The target is a PPOX class F420-dependent oxidoreductase from Chloroflexota, or possibly one domain of it. The site of interest spans several of its strands, together with neighbouring loops and the edge of a helix. The binder is an 84-residue minibinder with four helices. All structures here are computed, and so is every verdict on whether a mutation strengthens, weakens or maintains binding; nothing is measured.

Target sequence: MAKQSLVERIPESHRYLLADETQAFAWVAAVMPGGGPQLTAVWFNTDGEHILFGTSTGAAKYRYFKANDRVAVSIPDPRDPYKYIQLRGRVELTEEGAVEHTHALSRKYTGQDFNIAPGSVRVMYKVKPQRITLWPPGS

Starting binder: GLNVIIGFKSAIAMLEMQIAMTGDEKEKKALRKAAKFLKKEKKKYKKNGTPEEAERIAEAILAIMKDVMMMDEEDLLQFRALFQ

Backbone model:
């Protein structure tokens, strides 16, 4: 049974970066039309298997990830940019559960529910890591 | 309260990462100009800045990031949280 969860693949030295109380940001790289990357810092959490973040369907990242599901994520320590989890993989988009996930992220970072604009549609992005690297090397 | 120094640092770091990743020379030129400008403004703020300026400076940083990083409103909202 070789299938490890995301959390199991990350050694104890770096696992705190995924914890809600650390409030680290995920620096997410998307592939734009023409092949160039767009880097943005986003709120994230995890379900133990994926890195999760969200936008509305009106967001540029929504269009980019619909066209190209390749993703890279870096999660640096807020106080030490040289300590990080980096992953590459693919992103799955879903509207299922996206409203509650939006509120969960807002509560994590601001303590309050998100002000979802009337008529907007929320999307949750589930990043399935294919490769994980760490700096410094984990122990 | 807003931490303007963290805002400067985060914006500059993100601009420099985008510079390193992009192959578009026109984009690189715009990003380098923005990064140079923010570095200069950070130095001025550290030397002569006041708390009363903090909100105005935060909005200026966000405007630059919106322009050169093509951030939408949700990106900017989340980016502002990096200030604290």
């Amino acid at each position: 049974m070789a299938k490890q969860s995301l959390v199991e693949r990350i050694p104890e030295s770096h696992r705190y970066l995924l914890a809600d109380e650390t409030q680290a940001f995920a620096w997410v790289a998307a592939v734009m039309p023409g092949g160039g990357p767009q880097l943005t810092a986003v709120w994230f959490n995890t379900d133990g298997e994926h890195i999760l973040f969200g936008t509305s369907t009106g967001a540029a990242k929504y269009r980019y990830f619909k066209a190209n599901d390749r993703v890279a994520v870096s999660i640096p320590d807020p106080r030490d940019p040289y300590k990080y989890i980096q992953l590459r993989g693919r992103v799955e988009l879903t509207e299922e559960g996206a409203v509650e996930h939006t509120h969960a992220l807002s509560r994590k970072y601001t303590g309050q529910d998100f002000n979802i604009a009337p008529g907007s549609v929320r999307v949750m992005y589930k990043v399935k890591p294919q490769r994980i690297t760490l700096w410094p090397p984990g122990s | 309260g807003l931490n303007v120094i963290i805002g400067f640092k985060s914006a500059i770091a993100m601009l420099e990462m985008q510079i390193a990743m992009t192959g578009d020379e026109k984009e690189k030129k715009a990003l380098r100009k923005a990064a140079k400008f923010l570095k200069k403004e950070k130095k001025k703020y550290k030397k002569n800045g006041t708390p009363e300026e903090a909100e105005r400076i935060a909005e200026a940083i966000l405007a630059i990031m919106k322009d050169v990083m093509m951030m939408d409103e949700e990106d900017l909202l989340q980016f502002r949280a990096l200030f604290q």

In the starting model, binder helix 1 lies against the target's Trp27 and Leu39. Helix 4 and the loop before it meet the target's aromatic Phe25, Trp43 and Phe114 and its positively charged Lys61 and Arg122. Each mutant is built from, and compared with, the incumbent, the top-ranked design so far. Mutated residues always belong to the binder, and the residues they touch belong to the target.

## Mutant 1: position 10

Ser10, in helix 1, has no consistent contact with the target. Changing Ser10 to Thr is predicted to be helpful. The threonine rests against the target's Trp27, probably because its extra methyl group reaches a ring that serine falls short of. This mutant becomes the incumbent.

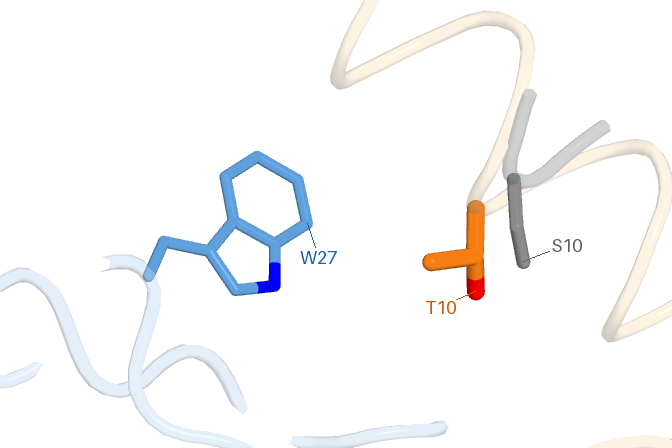
Ser10 to Thr beside target Trp27, with the old side chain gray, the new one orange and target residues blue, as in all the close-ups. The close-ups each come from a single predicted structure, whose polar contacts are dashed; the description keeps to bonds found in a majority of the models.

## Mutant 2: positions 6, 14 and 71

The mutations are Ile6 to Arg, Met14 to Leu and Met71 to Tyr. In helix 1, Ile6 grazes target Arg79, while Met14 lies against Trp27, Leu39, Thr40 and Ala41. Met71, in the loop before helix 4, brushes Ala41.

The mutant is predicted to bind far worse and is dropped. Arg6 hydrogen-bonds to Gln23 and the Tyr109 backbone, Leu14 meets Phe25, Trp27 and Ala41, and Tyr71 lies on Thr40 and Ala41, bonding to the latter's backbone. However, the binder shifts, and its Ala13 leaves Trp27 while its Met17 leaves Leu39. The new contacts apparently do not compensate, though no single mutation can be blamed.

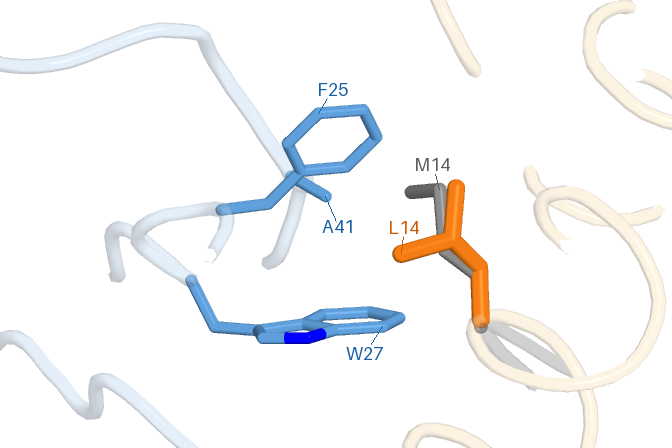
Met14 to Leu near target Phe25, Trp27 and Ala41, with the old binder superposed on the new pose.

## Mutant 3: positions 6, 18 and 78

This mutant combines Ile6 to Val, Gln18 to His and Gln78 to Gly. Ile6 only skims the target, whereas Gln18, in helix 1, hydrogen-bonds to the backbone of Pro37 and Leu39. Gln78, in helix 4, leans on Trp43 and bonds to its backbone.

It ranks far lower, with no reliable placement on the target. Glycine removes the side chain facing Trp43 and tends to weaken helices, a plausible cause that cannot be separated from the other mutations.

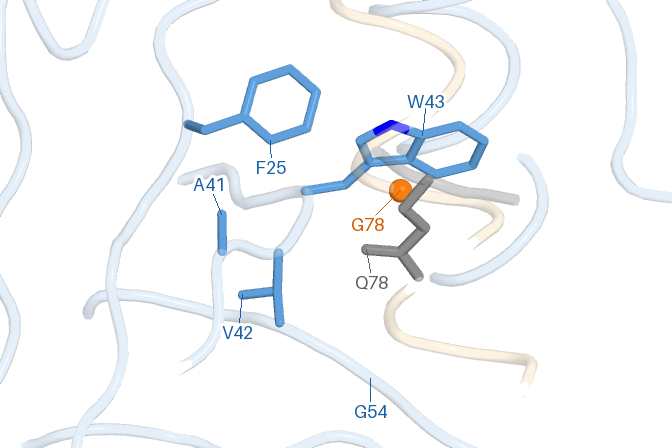
Gln78 to Gly, with target Phe25, Ala41, Val42, Trp43 and Gly54.

## Mutant 4: position 71

Met71 to Tyr now appears alone, replacing the loop residue that brushes target Ala41. It comes out behind in the prediction. Tyr71 again contacts Thr40 and Ala41 and bonds to the Ala41 backbone, but the binder moves: its Met14 loses those same residues, and its Ala13 loses Trp27. The bulky ring seems to gain its place at the expense of helix 1.

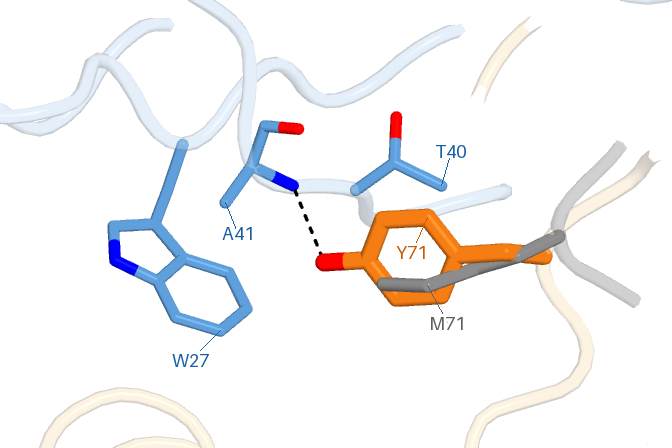
Met71 to Tyr, with target Trp27, Thr40 and Ala41.

## Mutant 5: positions 6, 17 and 26

Here the mutations are Ile6 to Arg, Met17 to Lys and Lys26 to Ser. Ile6 is at the fringe of the interface, Met17 in helix 1 lies across target Trp27 and Leu39, and Lys26 in helix 2 has no lasting target contact.

The combination ranks higher, and all three mutations enter the incumbent. Lys17 keeps methionine's partners, presumably through its long hydrocarbon stem. Arg6 only grazes Gln23, Phe25 and Pro78, and Ser26 stays out of contact. Elsewhere, binder Met71 gains Thr40, Asp72 bonds to the Ala60 backbone, and Glu74 trades Phe114 for Thr55. Which mutation earns the gain is unresolved.

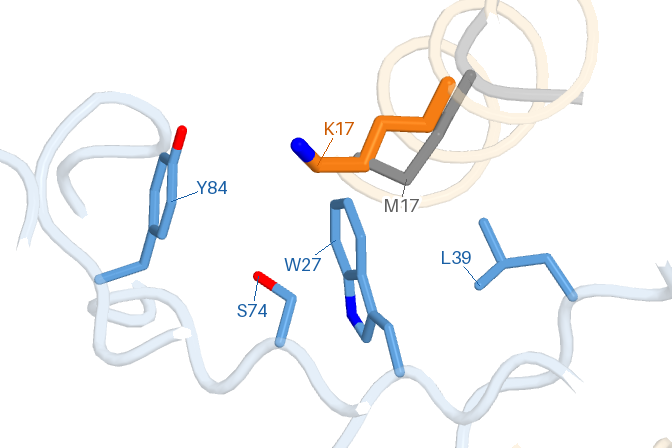
Met17 to Lys, with target Trp27, Leu39, Ser74 and Tyr84.

## Mutant 6: positions 17, 74 and 77

Lys17 to Phe is joined by two mutations in helix 4, Glu74 to Met and Leu77 to Phe. Lys17 rests on target Trp27 and Leu39. Glu74 touches Thr55, bonds to the Ser56 backbone and forms a salt bridge with Arg122, while Leu77 contacts Trp43 and Phe114.

The set is predicted to be very harmful, and no dependable complex emerges. Methionine cannot form the salt bridge, and either new ring might crowd the interface, so the cause remains open.

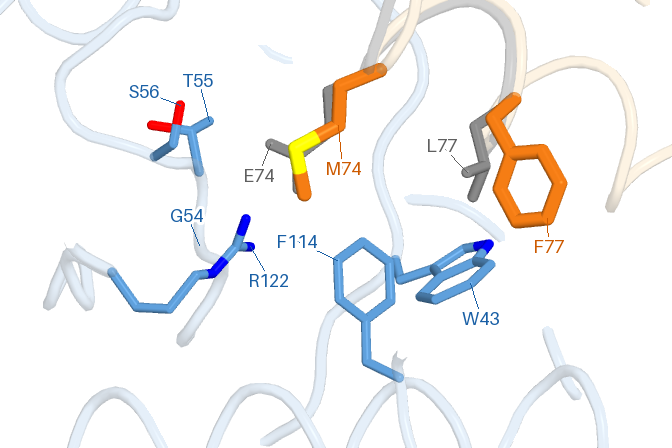
Glu74 to Met and Leu77 to Phe, overlaid on the earlier pose, with target Trp43, Gly54, Thr55, Ser56, Phe114 and Arg122.

## Mutant 7: position 17

Lys17 to Gln alters the side chain lying over target Trp27 and Leu39. The mutant falls far behind in the prediction. Gln17 hydrogen-bonds to Trp27 and the Asp77 backbone and touches Pro76 and Pro81. The binder slides, pulling its Met14 off Leu39 and Thr40. Methionine and lysine both offer a longer nonpolar stretch, which may hold this position better than an amide that finds partners elsewhere.

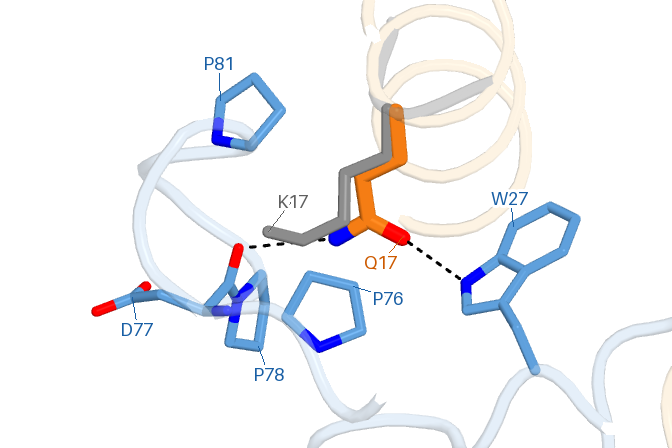
Lys17 to Gln, with target Trp27, Pro76, Asp77, Pro78 and Pro81 and the old binder superposed on the new pose.

## Mutant 8: position 79

Phe79, in helix 4, makes only glancing contact with target Ala41. With Phe79 to Tyr, predicted binding is far worse and the binder's placement becomes uncertain. So light a contact does not explain this; perhaps the added hydroxyl disturbs the binder's own packing.

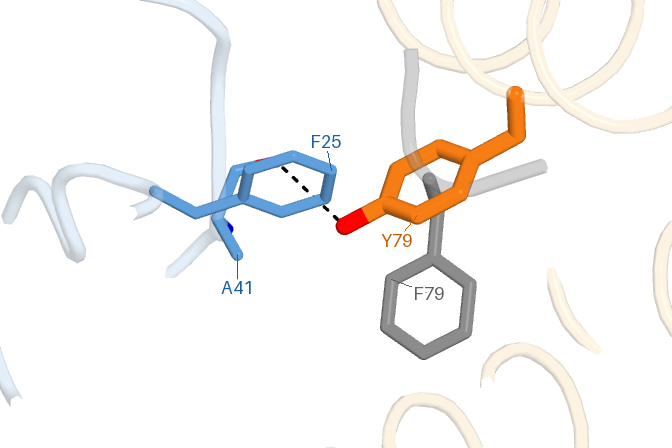
Phe79 to Tyr, with target Phe25 and Ala41.

## Mutant 9: positions 13, 21 and 72

The mutations are Ala13 to Val, Met21 to Asn and Asp72 to Asn. In helix 1, Ala13 sits against target Trp27, and Met21 covers Pro37 and Leu39. Asp72, in the loop, bonds to the Ala60 backbone.

This mutant ranks far below the incumbent and has no trustworthy pose. Added bulk at 13, lost nonpolar surface at 21 and lost charge at 72 could each contribute.

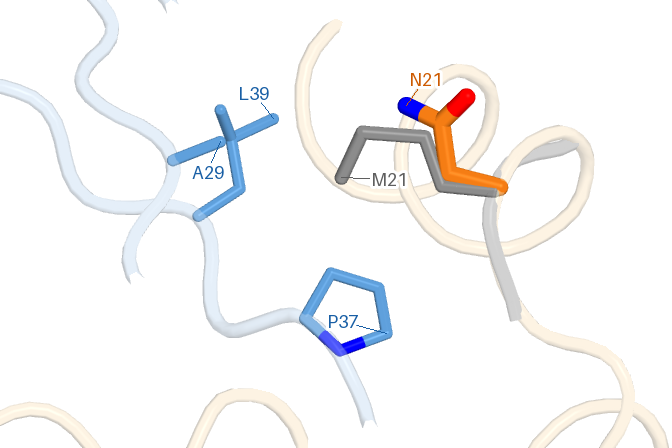
Met21 to Asn, overlaid on the earlier pose, with target Ala29, Pro37 and Leu39.

## Mutant 10: position 74

Glu74 to Phe replaces the acid that pairs with target Arg122 and contacts Thr55 and Ser56. The prediction is far worse, with no convincing binding arrangement. Both nonpolar replacements tried here appear in much poorer mutants, suggesting that this spot needs a charged partner for the arginine.

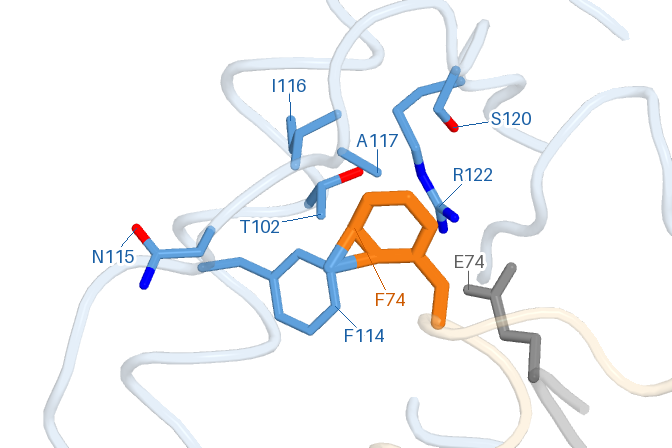
Glu74 to Phe, with target Thr102, Phe114, Asn115, Ile116, Ala117, Ser120 and Arg122.

## Mutant 11: position 21

Met21 covers the target's Pro37 and Leu39. Changing Met21 to Asp is predicted to be severely harmful, leaving the binder without a well-defined position. A short, charged side chain probably cannot cover this nonpolar patch, a reading consistent with the earlier mutant containing Asn21.

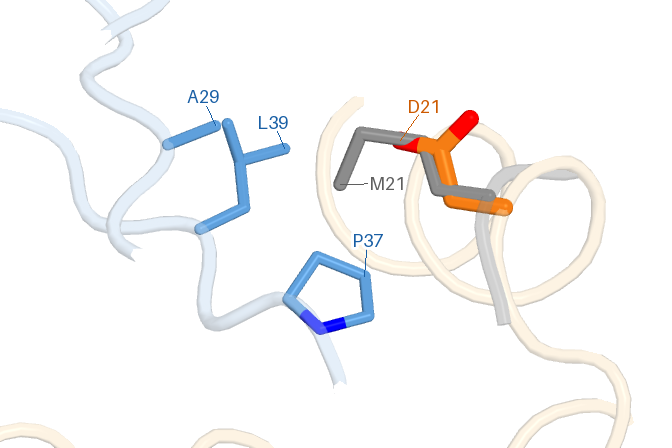
Met21 to Asp, overlaid on the earlier pose, with target Ala29, Pro37 and Leu39.

## Mutant 12: position 18

Gln18 to Asp shortens the side chain that hydrogen-bonds to the target backbone at Pro37 and Leu39. The mutation is predicted to be harmless but no improvement, so the incumbent keeps Gln18. Asp18 hardly reaches either residue. Those bonds evidently add little, perhaps because water can satisfy the same groups.

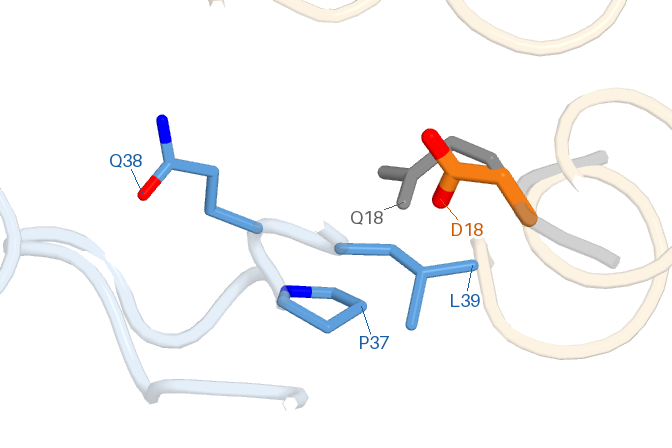
Gln18 to Asp, with target Pro37, Gln38 and Leu39.

## Mutant 13: position 72

Asp72 bonds from the binder's loop to the backbone of target Ala60. Asp72 to Glu, which keeps the charge and adds a carbon, ranks far lower. No reliable pose is found. Charge alone is apparently insufficient, and the loop may depend on aspartate's particular reach.

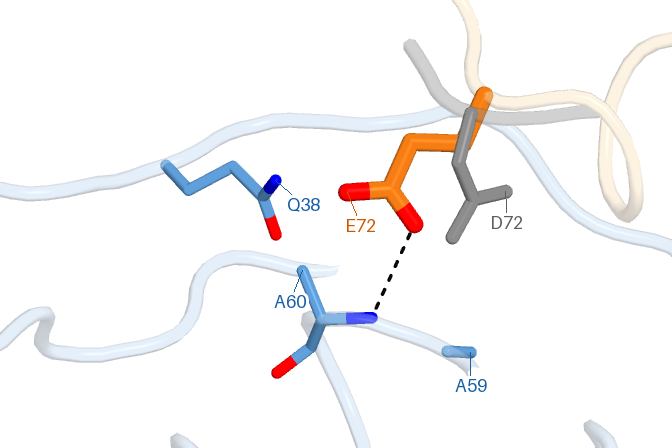
Asp72 to Glu, with target Gln38, Ala59 and Ala60.

## Mutant 14: position 78

Gln78 to Ile changes the residue that both leans on target Trp43 and bonds to its backbone. The mutant is predicted to bind far worse, and its placement is unresolved. Isoleucine offers nonpolar surface but no side-chain hydrogen bond, which may be what this position requires.

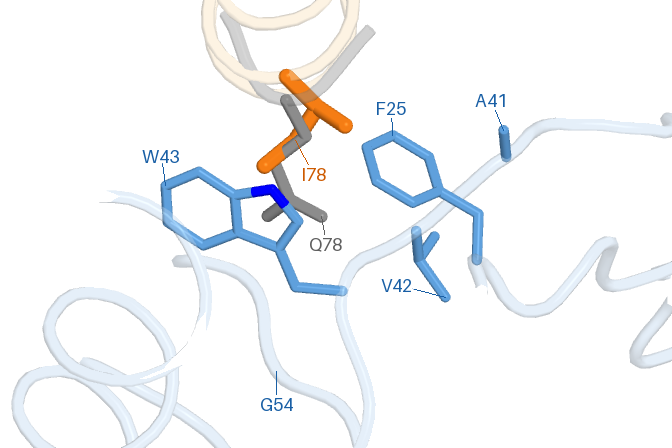
Gln78 to Ile, with target Phe25, Ala41, Val42, Trp43 and Gly54.

## Mutant 15: position 78

Gln78 to Asn keeps an amide at the contact with target Trp43, on a side chain one carbon shorter. It comes out far behind in the prediction, again without a credible pose. Taken with the glycine and isoleucine mutants, this suggests that both the amide and the length to deliver it matter.

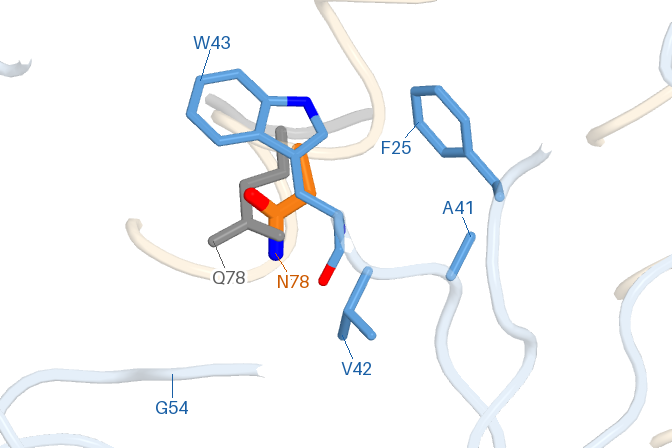
Gln78 to Asn, with target Phe25, Ala41, Val42, Trp43 and Gly54.

## Mutant 16: position 82

Leu82, near the end of helix 4, touches target Phe25. Leu82 to Tyr leaves predicted binding about level, and the incumbent stays. Tyr82 retains Phe25 and adds a hydrogen bond to Trp27, and binder Ala81 gains Phe25. Meanwhile, binder Leu77, Gln78 and Ala81 give up contacts with Trp43, so gains and losses may cancel.

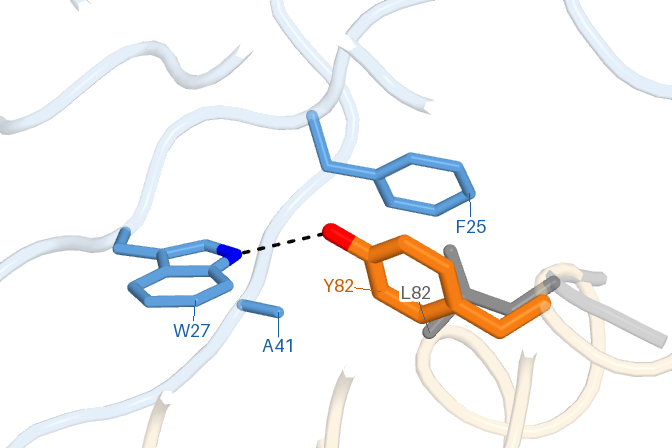
Leu82 to Tyr, with target Phe25, Trp27 and Ala41.

## Mutant 17: position 77

Leu77 to Ile reshapes the helix 4 side chain that contacts target Trp43 and Phe114. This mutant comes out ahead in the prediction and becomes the incumbent. Ile77 keeps Phe114 but loses Trp43, so the contacts do not explain the gain. Its different branching may simply fit better.

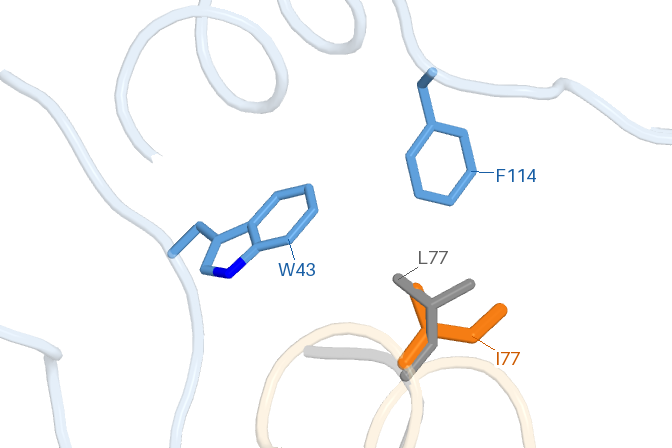
Leu77 to Ile, with target Trp43 and Phe114.

## Mutant 18: position 14

Met14 to Leu is now made alone, at the residue spanning target Trp27, Leu39, Thr40 and Ala41. It ranks about the same, so Met14 is retained. Leu14 holds Trp27 and Leu39 while releasing the others, suggesting that these large nonpolar partners matter most here.

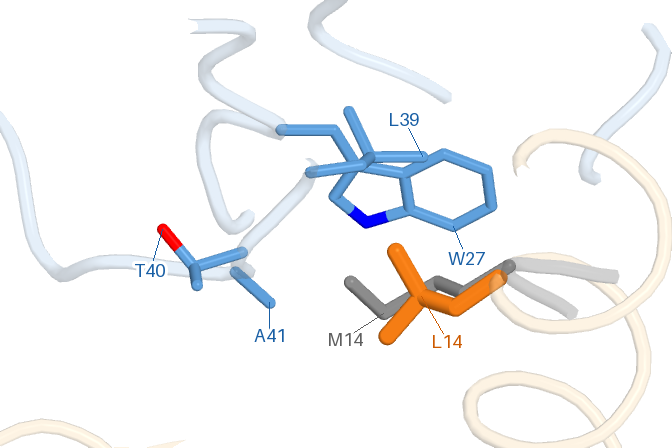
Met14 to Leu, with target Trp27, Leu39, Thr40 and Ala41.

## The resulting design

The best design is mutant 17, which carries Ile6 to Arg, Ser10 to Thr, Met17 to Lys, Lys26 to Ser and Leu77 to Ile. It ranks far above the starting binder, and its interface is predicted with confidence.

Final binder: GLNVIRGFKTAIAMLEKQIAMTGDESEKKALRKAAKFLKKEKKKYKKNGTPEEAERIAEAILAIMKDVMMMDEEDLIQFRALFQ

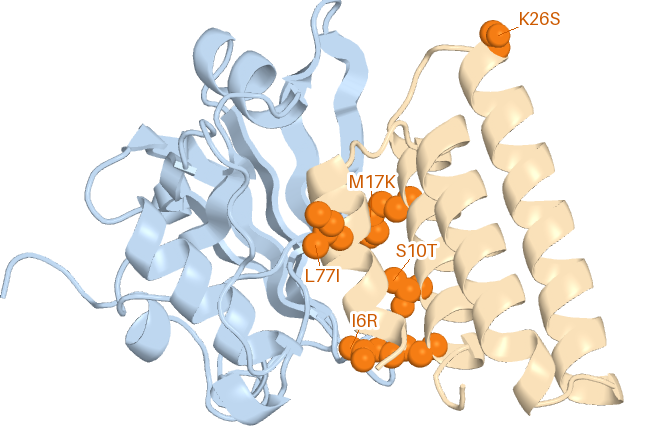
The whole final complex, with the target pale blue, the binder pale orange and side chains that differ from the start shown as orange spheres.

## What this target wants

Along binder helix 1, the predictions favor nonpolar surface against target Trp27, Pro37 and Leu39. That means threonine over serine at 10, methionine or leucine at 14, a long stem such as lysine's at 17, and methionine at 21.

In the loop and helix 4, they favor precisely sized polar groups: binder Asp72 for the Ala60 backbone, Glu74 for Arg122 and Gln78 for Trp43. Binder Asp75 also pairs with target Lys61, though it is never varied. Isoleucine is preferred at 77, against target Phe114, while positions 18 and 82 allow some freedom.

The predictions disfavor glutamine at 17, aspartate at 21, tyrosine at 71 or 79, and nonpolar replacements at 74. Even a one-carbon change at 72 or 78 is predicted to be costly, and the mutants that add hydrogen bonds while dislodging helix 1 all rank lower.